Interviewer: The target is the CRISPR type III-B/RAMP module-associated protein Cmr5 from the TACK group, or possibly one domain of it: MEIVKAVLENNYKYFYSQIKSETSYRNIHEILATILDTAEGMNPNDAISFLKKQLPRVYVIIEYQNARGQIYNGLRDLLINVINELLSANASNIKDLIRNARLLIDSLAVIAKEVG

The starting binder is a nanobody: AVQLQASGGGFVQPGGSLRLSCAASGFTSGPGAMGWFRQAPGKEREFVSAINTVLGSTYYADSVKGRFTISRDNSKNTVYLQMNSLRAEDTATYYCARTNKPLTPDGLRPSDYGVWGQGTQVTVSS

How does it sit?

Designer: The prediction cannot place it reliably. Structures and outcomes here are computed rather than measured, with each edit judged by how a structure prediction model scores the interface. Numbering is sequential along each chain, not by an antibody scheme. Edits go into the binder, always on the best design so far, the baseline.

Interviewer: What does T104Q in CDR3 do?

Designer: Without a settled pose, binder Thr104 has no known partner. The design scores about level with the baseline and is not kept. The glutamine only grazes target Asn84.

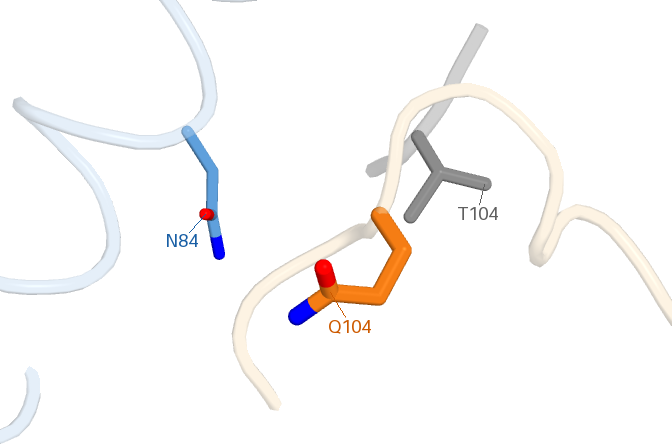
T104Q near target Asn84, with the old binder laid onto the new pose, the old side chain gray, the new one orange and target residues blue. Here and below, any dashes link polar atoms that lie close in one sampled model; the text counts only contacts that most of the models share.

Interviewer: What about L55Y in CDR2 with P102L in CDR3?

Designer: Neither original residue has dependable contacts. The pair scores below the baseline. Placement stays uncertain, so contacts cannot explain the drop.

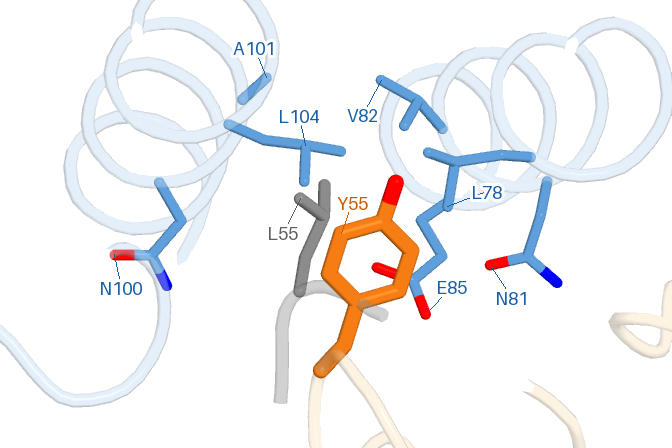
L55Y with target residues including Val82, Glu85 and Asn100.

Interviewer: And V54Q in CDR2?

Designer: The partners of binder Val54 are likewise unknown. The score is essentially unchanged, so valine stays. The glutamine rests against target Leu78, Asn81 and Val82 and hydrogen-bonds to Asn81, without evident benefit.

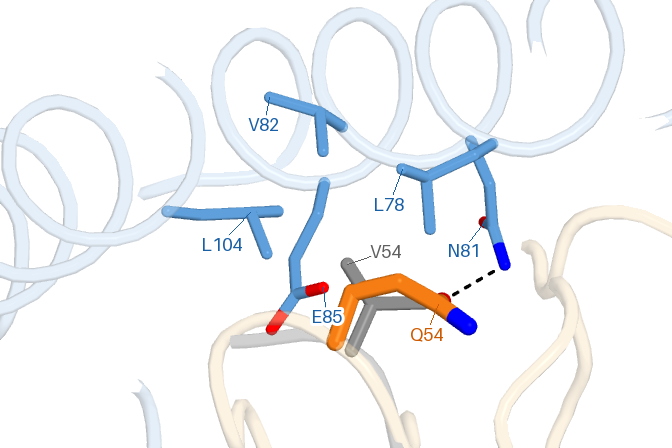
V54Q with target residues including Leu78, Asn81 and Val82.

Interviewer: How do S57Y and L103N fare together?

Designer: They replace a CDR2 serine and a CDR3 leucine, neither reliably placed. This design is inferior by the score. Its pose is also unresolved, and neither edit can be singled out.

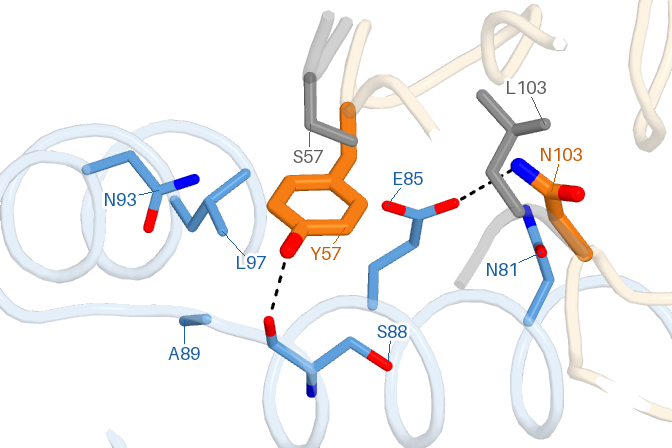
S57Y and L103N with target residues including Glu85, Ser88 and Leu97.

Interviewer: What happens with N52G in CDR2?

Designer: Binder Asn52 has no assignable contacts. The design scores above the start and becomes the baseline. There is now a credible pose, with the glycine just brushing target Glu85. Since it touches so little, removing the side chain probably helps by giving the loop room or flexibility to settle.

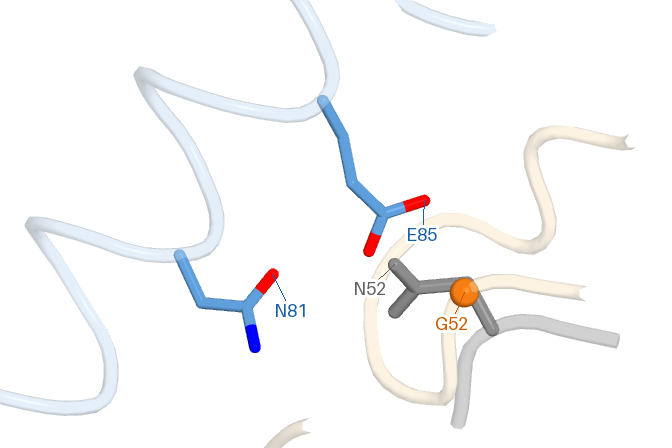
N52G beside target Asn81 and Glu85.

Interviewer: What if that position takes lysine, G52K?

Designer: It replaces the glycine lightly touching target Glu85, and the design scores far below the baseline. The pose becomes unreliable again. Lysine might seem a natural partner for glutamate, but there may be no room for it.

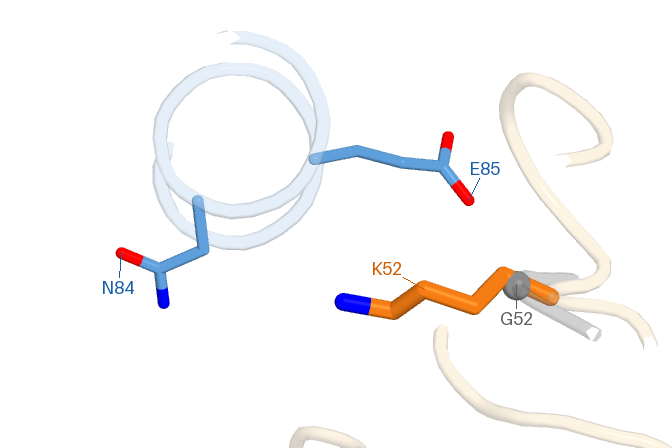
G52K beside target Asn84 and Glu85.

Interviewer: And G52I with T53R?

Designer: Binder Gly52 skims target Glu85, while binder Thr53 skims target Asn81 and Glu85. By the score, the result is far inferior. No clear placement emerges. Branched isoleucine could crowd the loop, though arginine may contribute too.

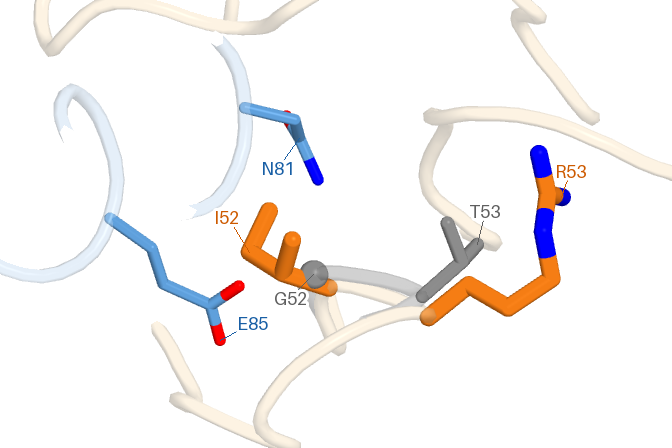
G52I and T53R beside target Asn81 and Glu85.

Interviewer: What does Y59A do?

Designer: Binder Tyr59, in CDR2, lies against target Ser88 and hydrogen-bonds to it. The alanine design scores below the baseline. Alanine keeps no consistent contact, presumably because it lacks both the ring's reach and the hydroxyl.

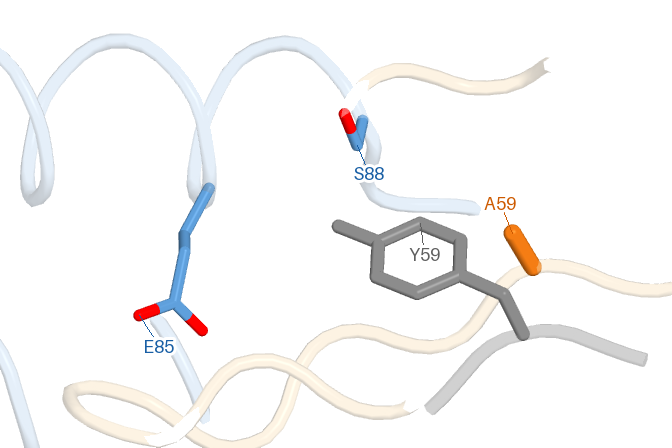
Y59A beside target Glu85 and Ser88.

Interviewer: How about G52P with G56Y?

Designer: Both CDR2 glycines meet target Glu85, Gly52 faintly and Gly56 through a backbone hydrogen bond. This pair falls far below the baseline. The binder loses its defined pose. Proline restricts the backbone and tyrosine adds bulk, so either might distort the loop.

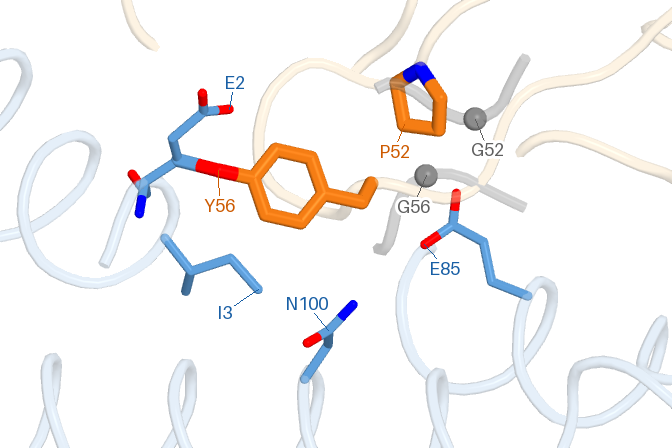
G52P and G56Y with target Glu2, Ile3, Glu85 and Asn100.

Interviewer: In CDR3, what comes of K101Q with P102Q?

Designer: Binder Lys101 grazes target Asn81, and binder Pro102 grazes target Ile80, Asn81 and Asn84. The design roughly ties with the baseline, which stands. Binder Gln101 has no lasting contact, while Gln102 nestles against target Asn84 and hydrogen-bonds to its backbone and to target Ser88. Binder Tyr59 gains a bond to that serine's backbone, and the backbone of binder Asn74 gains one to target Glu2. These bonds may only repay the cost of taking polar groups out of water.

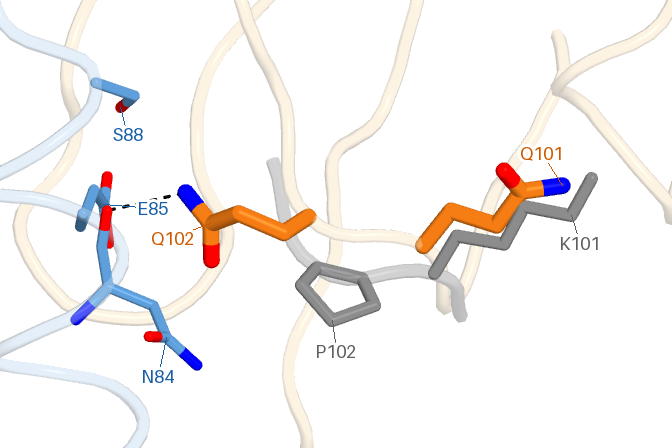
K101Q and P102Q near target Asn84, Glu85 and Ser88, with the old binder laid onto the new pose.

Interviewer: What does L55H do in CDR2?

Designer: Binder Leu55 sits among target Val82, Glu85, Leu86, Asn100 and Ala101, and its backbone hydrogen-bonds to Glu85 and Asn100. With histidine, the design scores far below the baseline and can no longer be placed with confidence. The leucine appears to fill a largely hydrophobic pocket between two target helices, which a flat, more polar ring would suit poorly. The earlier tyrosine design fits that reading, although it carried another edit.

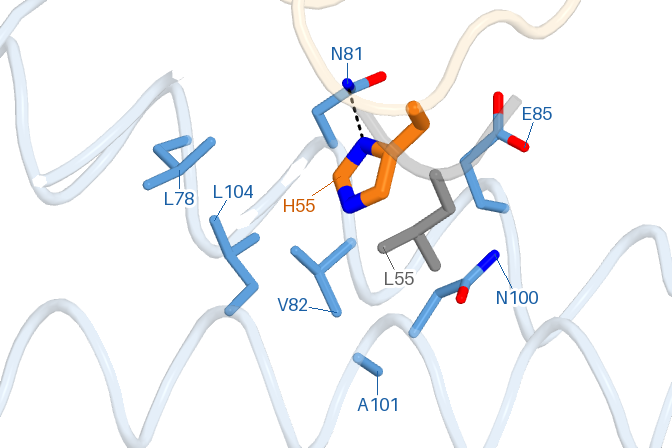
L55H with target residues including Val82, Glu85, Asn100 and Ala101.

Interviewer: And T104L?

Designer: Binder Thr104 has no regular partner in this pose. The score hardly moves, and threonine stays. Leucine reaches target Ser88, but a small polar residue probably offers it little hydrophobic surface.

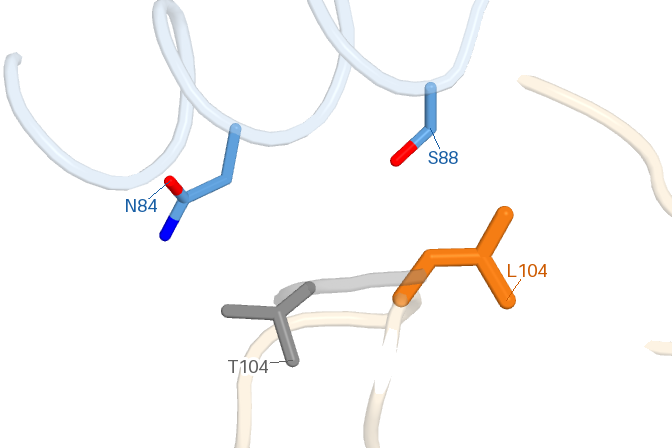
T104L beside target Asn84 and Ser88.

Interviewer: What about S29L in CDR1 with S57G in CDR2?

Designer: Binder Ser29 has no consistent contact. Binder Ser57 lies against target Glu85 and Leu97, hydrogen-bonding to Glu85 through both backbone and side chain. The pair is superior by the score, and both edits enter the baseline. Binder Leu29 now rests on target Ala6 and Phe15, and Asn74 in the binder's framework settles against target Glu2. Binder Gly57 keeps only the backbone bond. Leucine plausibly adds a second hydrophobic foothold, while glycine may ease the CDR2 turn, but their contributions cannot be separated.

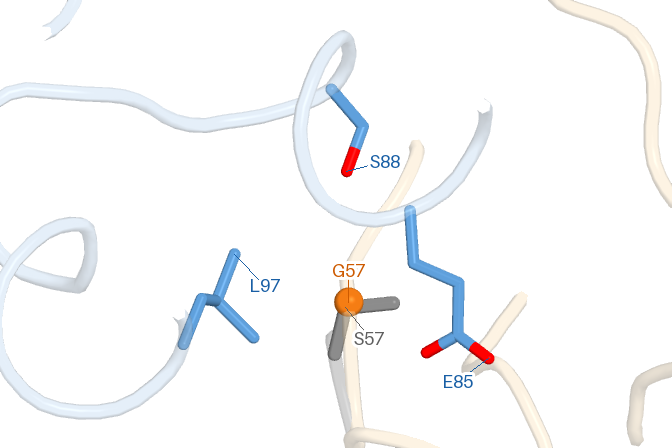
S57G beside target Glu85, Ser88 and Leu97.

Interviewer: How does L55K fare?

Designer: In this baseline, binder Leu55 retains its earlier contacts and also reaches target Leu97. The lysine design is far inferior by the score, and its pose is unresolved. Burying a charge among those nonpolar side chains is probably costly, even with target Glu85 nearby. As with histidine, the pocket seems to prefer leucine's shape and hydrophobicity.

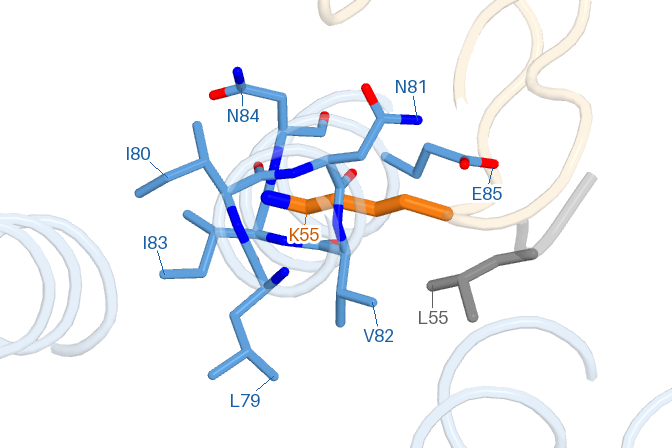
L55K near target residues including Asn81, Val82 and Glu85, with the variant laid onto the earlier design's pose.

Interviewer: What happens next door with V54M?

Designer: Binder Val54 leans on target Asn81, and its backbone hydrogen-bonds to target Glu85. Methionine puts the score far below the baseline. It reaches target Leu78 and Leu104, while binder Pro31 gains contact with target Leu78 and binder Pro102 with target Ile80. However, binder Leu29 loses its hold on target Phe15. The longer hydrophobic side chain may draw the binder into a less favorable position, despite the new contacts.

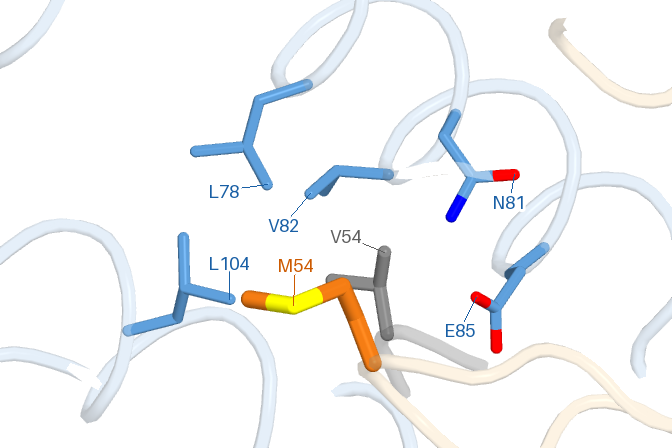
V54M with target residues including Leu78, Asn81 and Leu104.

Interviewer: And V54N?

Designer: This replaces the same valine, with its contact to target Asn81 and backbone bond to target Glu85. The design scores above the baseline and takes its place. Asparagine preserves the backbone bond but gives up the packing against Asn81, so the contacts do not explain the gain. Perhaps a short polar residue suits the turn without pulling it toward target Leu78. Both glutamine and methionine reach that leucine and neither helps, although glutamine was judged in the starting design.

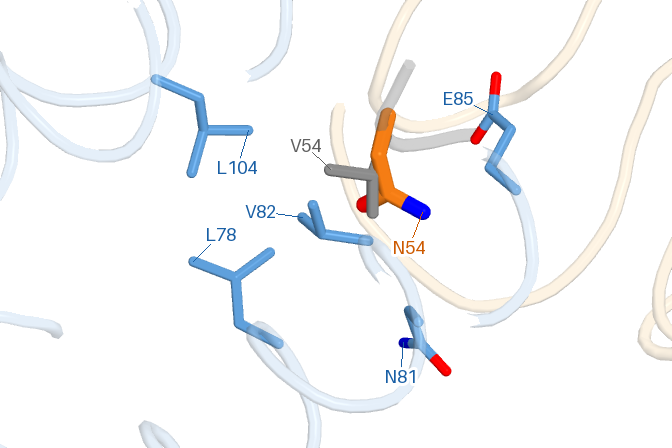
V54N with target residues including Leu78, Asn81 and Glu85.

Interviewer: What does P31Y in CDR1 do?

Designer: Binder Pro31 only brushes target Asn81. By the score, the tyrosine design is far inferior, so proline stays. Tyrosine merely skims target Asn81 and Glu85. The backbone of binder Gly30 gains a hydrogen bond to Asn81, and binder Asn54 gains packing and a hydrogen bond with Glu85. Meanwhile, binder Gly56 loses its backbone bond to Glu85, and binder Asn74 loses its bond to target Glu2. Exchanging rigid proline for a bulky ring may reshape CDR1 and disturb the neighboring loops.

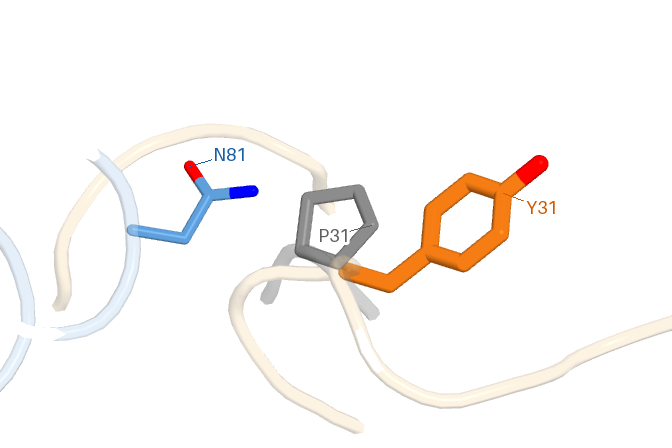
P31Y beside target Asn81.

Interviewer: Which design is best overall?

Designer: The one carrying S29L, N52G, V54N and S57G, which scores far above the start and has a confidently predicted interface: AVQLQASGGGFVQPGGSLRLSCAASGFTLGPGAMGWFRQAPGKEREFVSAIGTNLGGTYYADSVKGRFTISRDNSKNTVYLQMNSLRAEDTATYYCARTNKPLTPDGLRPSDYGVWGQGTQVTVSS

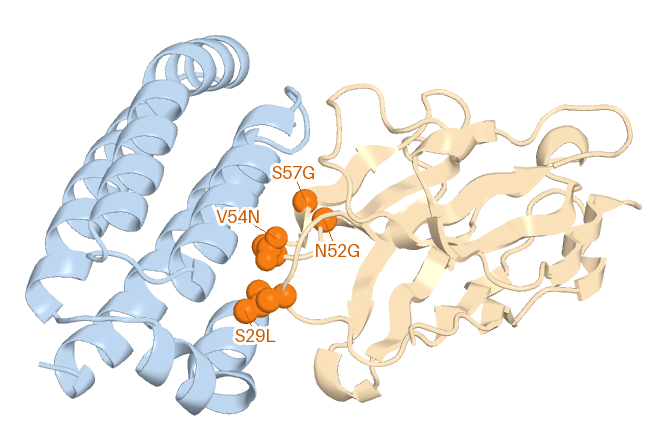
The whole final complex, with the target pale blue, the binder pale orange and the side chains that differ from the start as orange spheres.

Interviewer: What does this target want from a binder?

Designer: The predictions favor an interface centered on CDR2. Binder Leu55 supplies an aliphatic side chain to the pocket lined by target Val82, Leu86, Leu97 and Ala101, while the backbone of binder residues 54 to 56 hydrogen-bonds to target Glu85. Around that anchor, they favor glycine at 52 and a short polar asparagine at 54, with glycines at 56 and 57, though neither of those is tested alone.

On the flanks, binder Tyr59 offers a ring and hydroxyl to target Ser88, and binder Leu29 covers target Ala6 and Phe15. Binder Pro102 and Pro105 lie along target Asn84, Ser88 and Ala89. Binder Asn74 bonds to target Glu2, although binder Asp73 puts a like charge close by.

The predictions disfavor bulk at binder position 52, a polar ring or charge at 55, methionine at 54, tyrosine at 31 and trimming Tyr59 to alanine. Extra CDR3 contacts bring no clear gain, so preserving the fit of CDR2 around target Glu85 appears to matter more.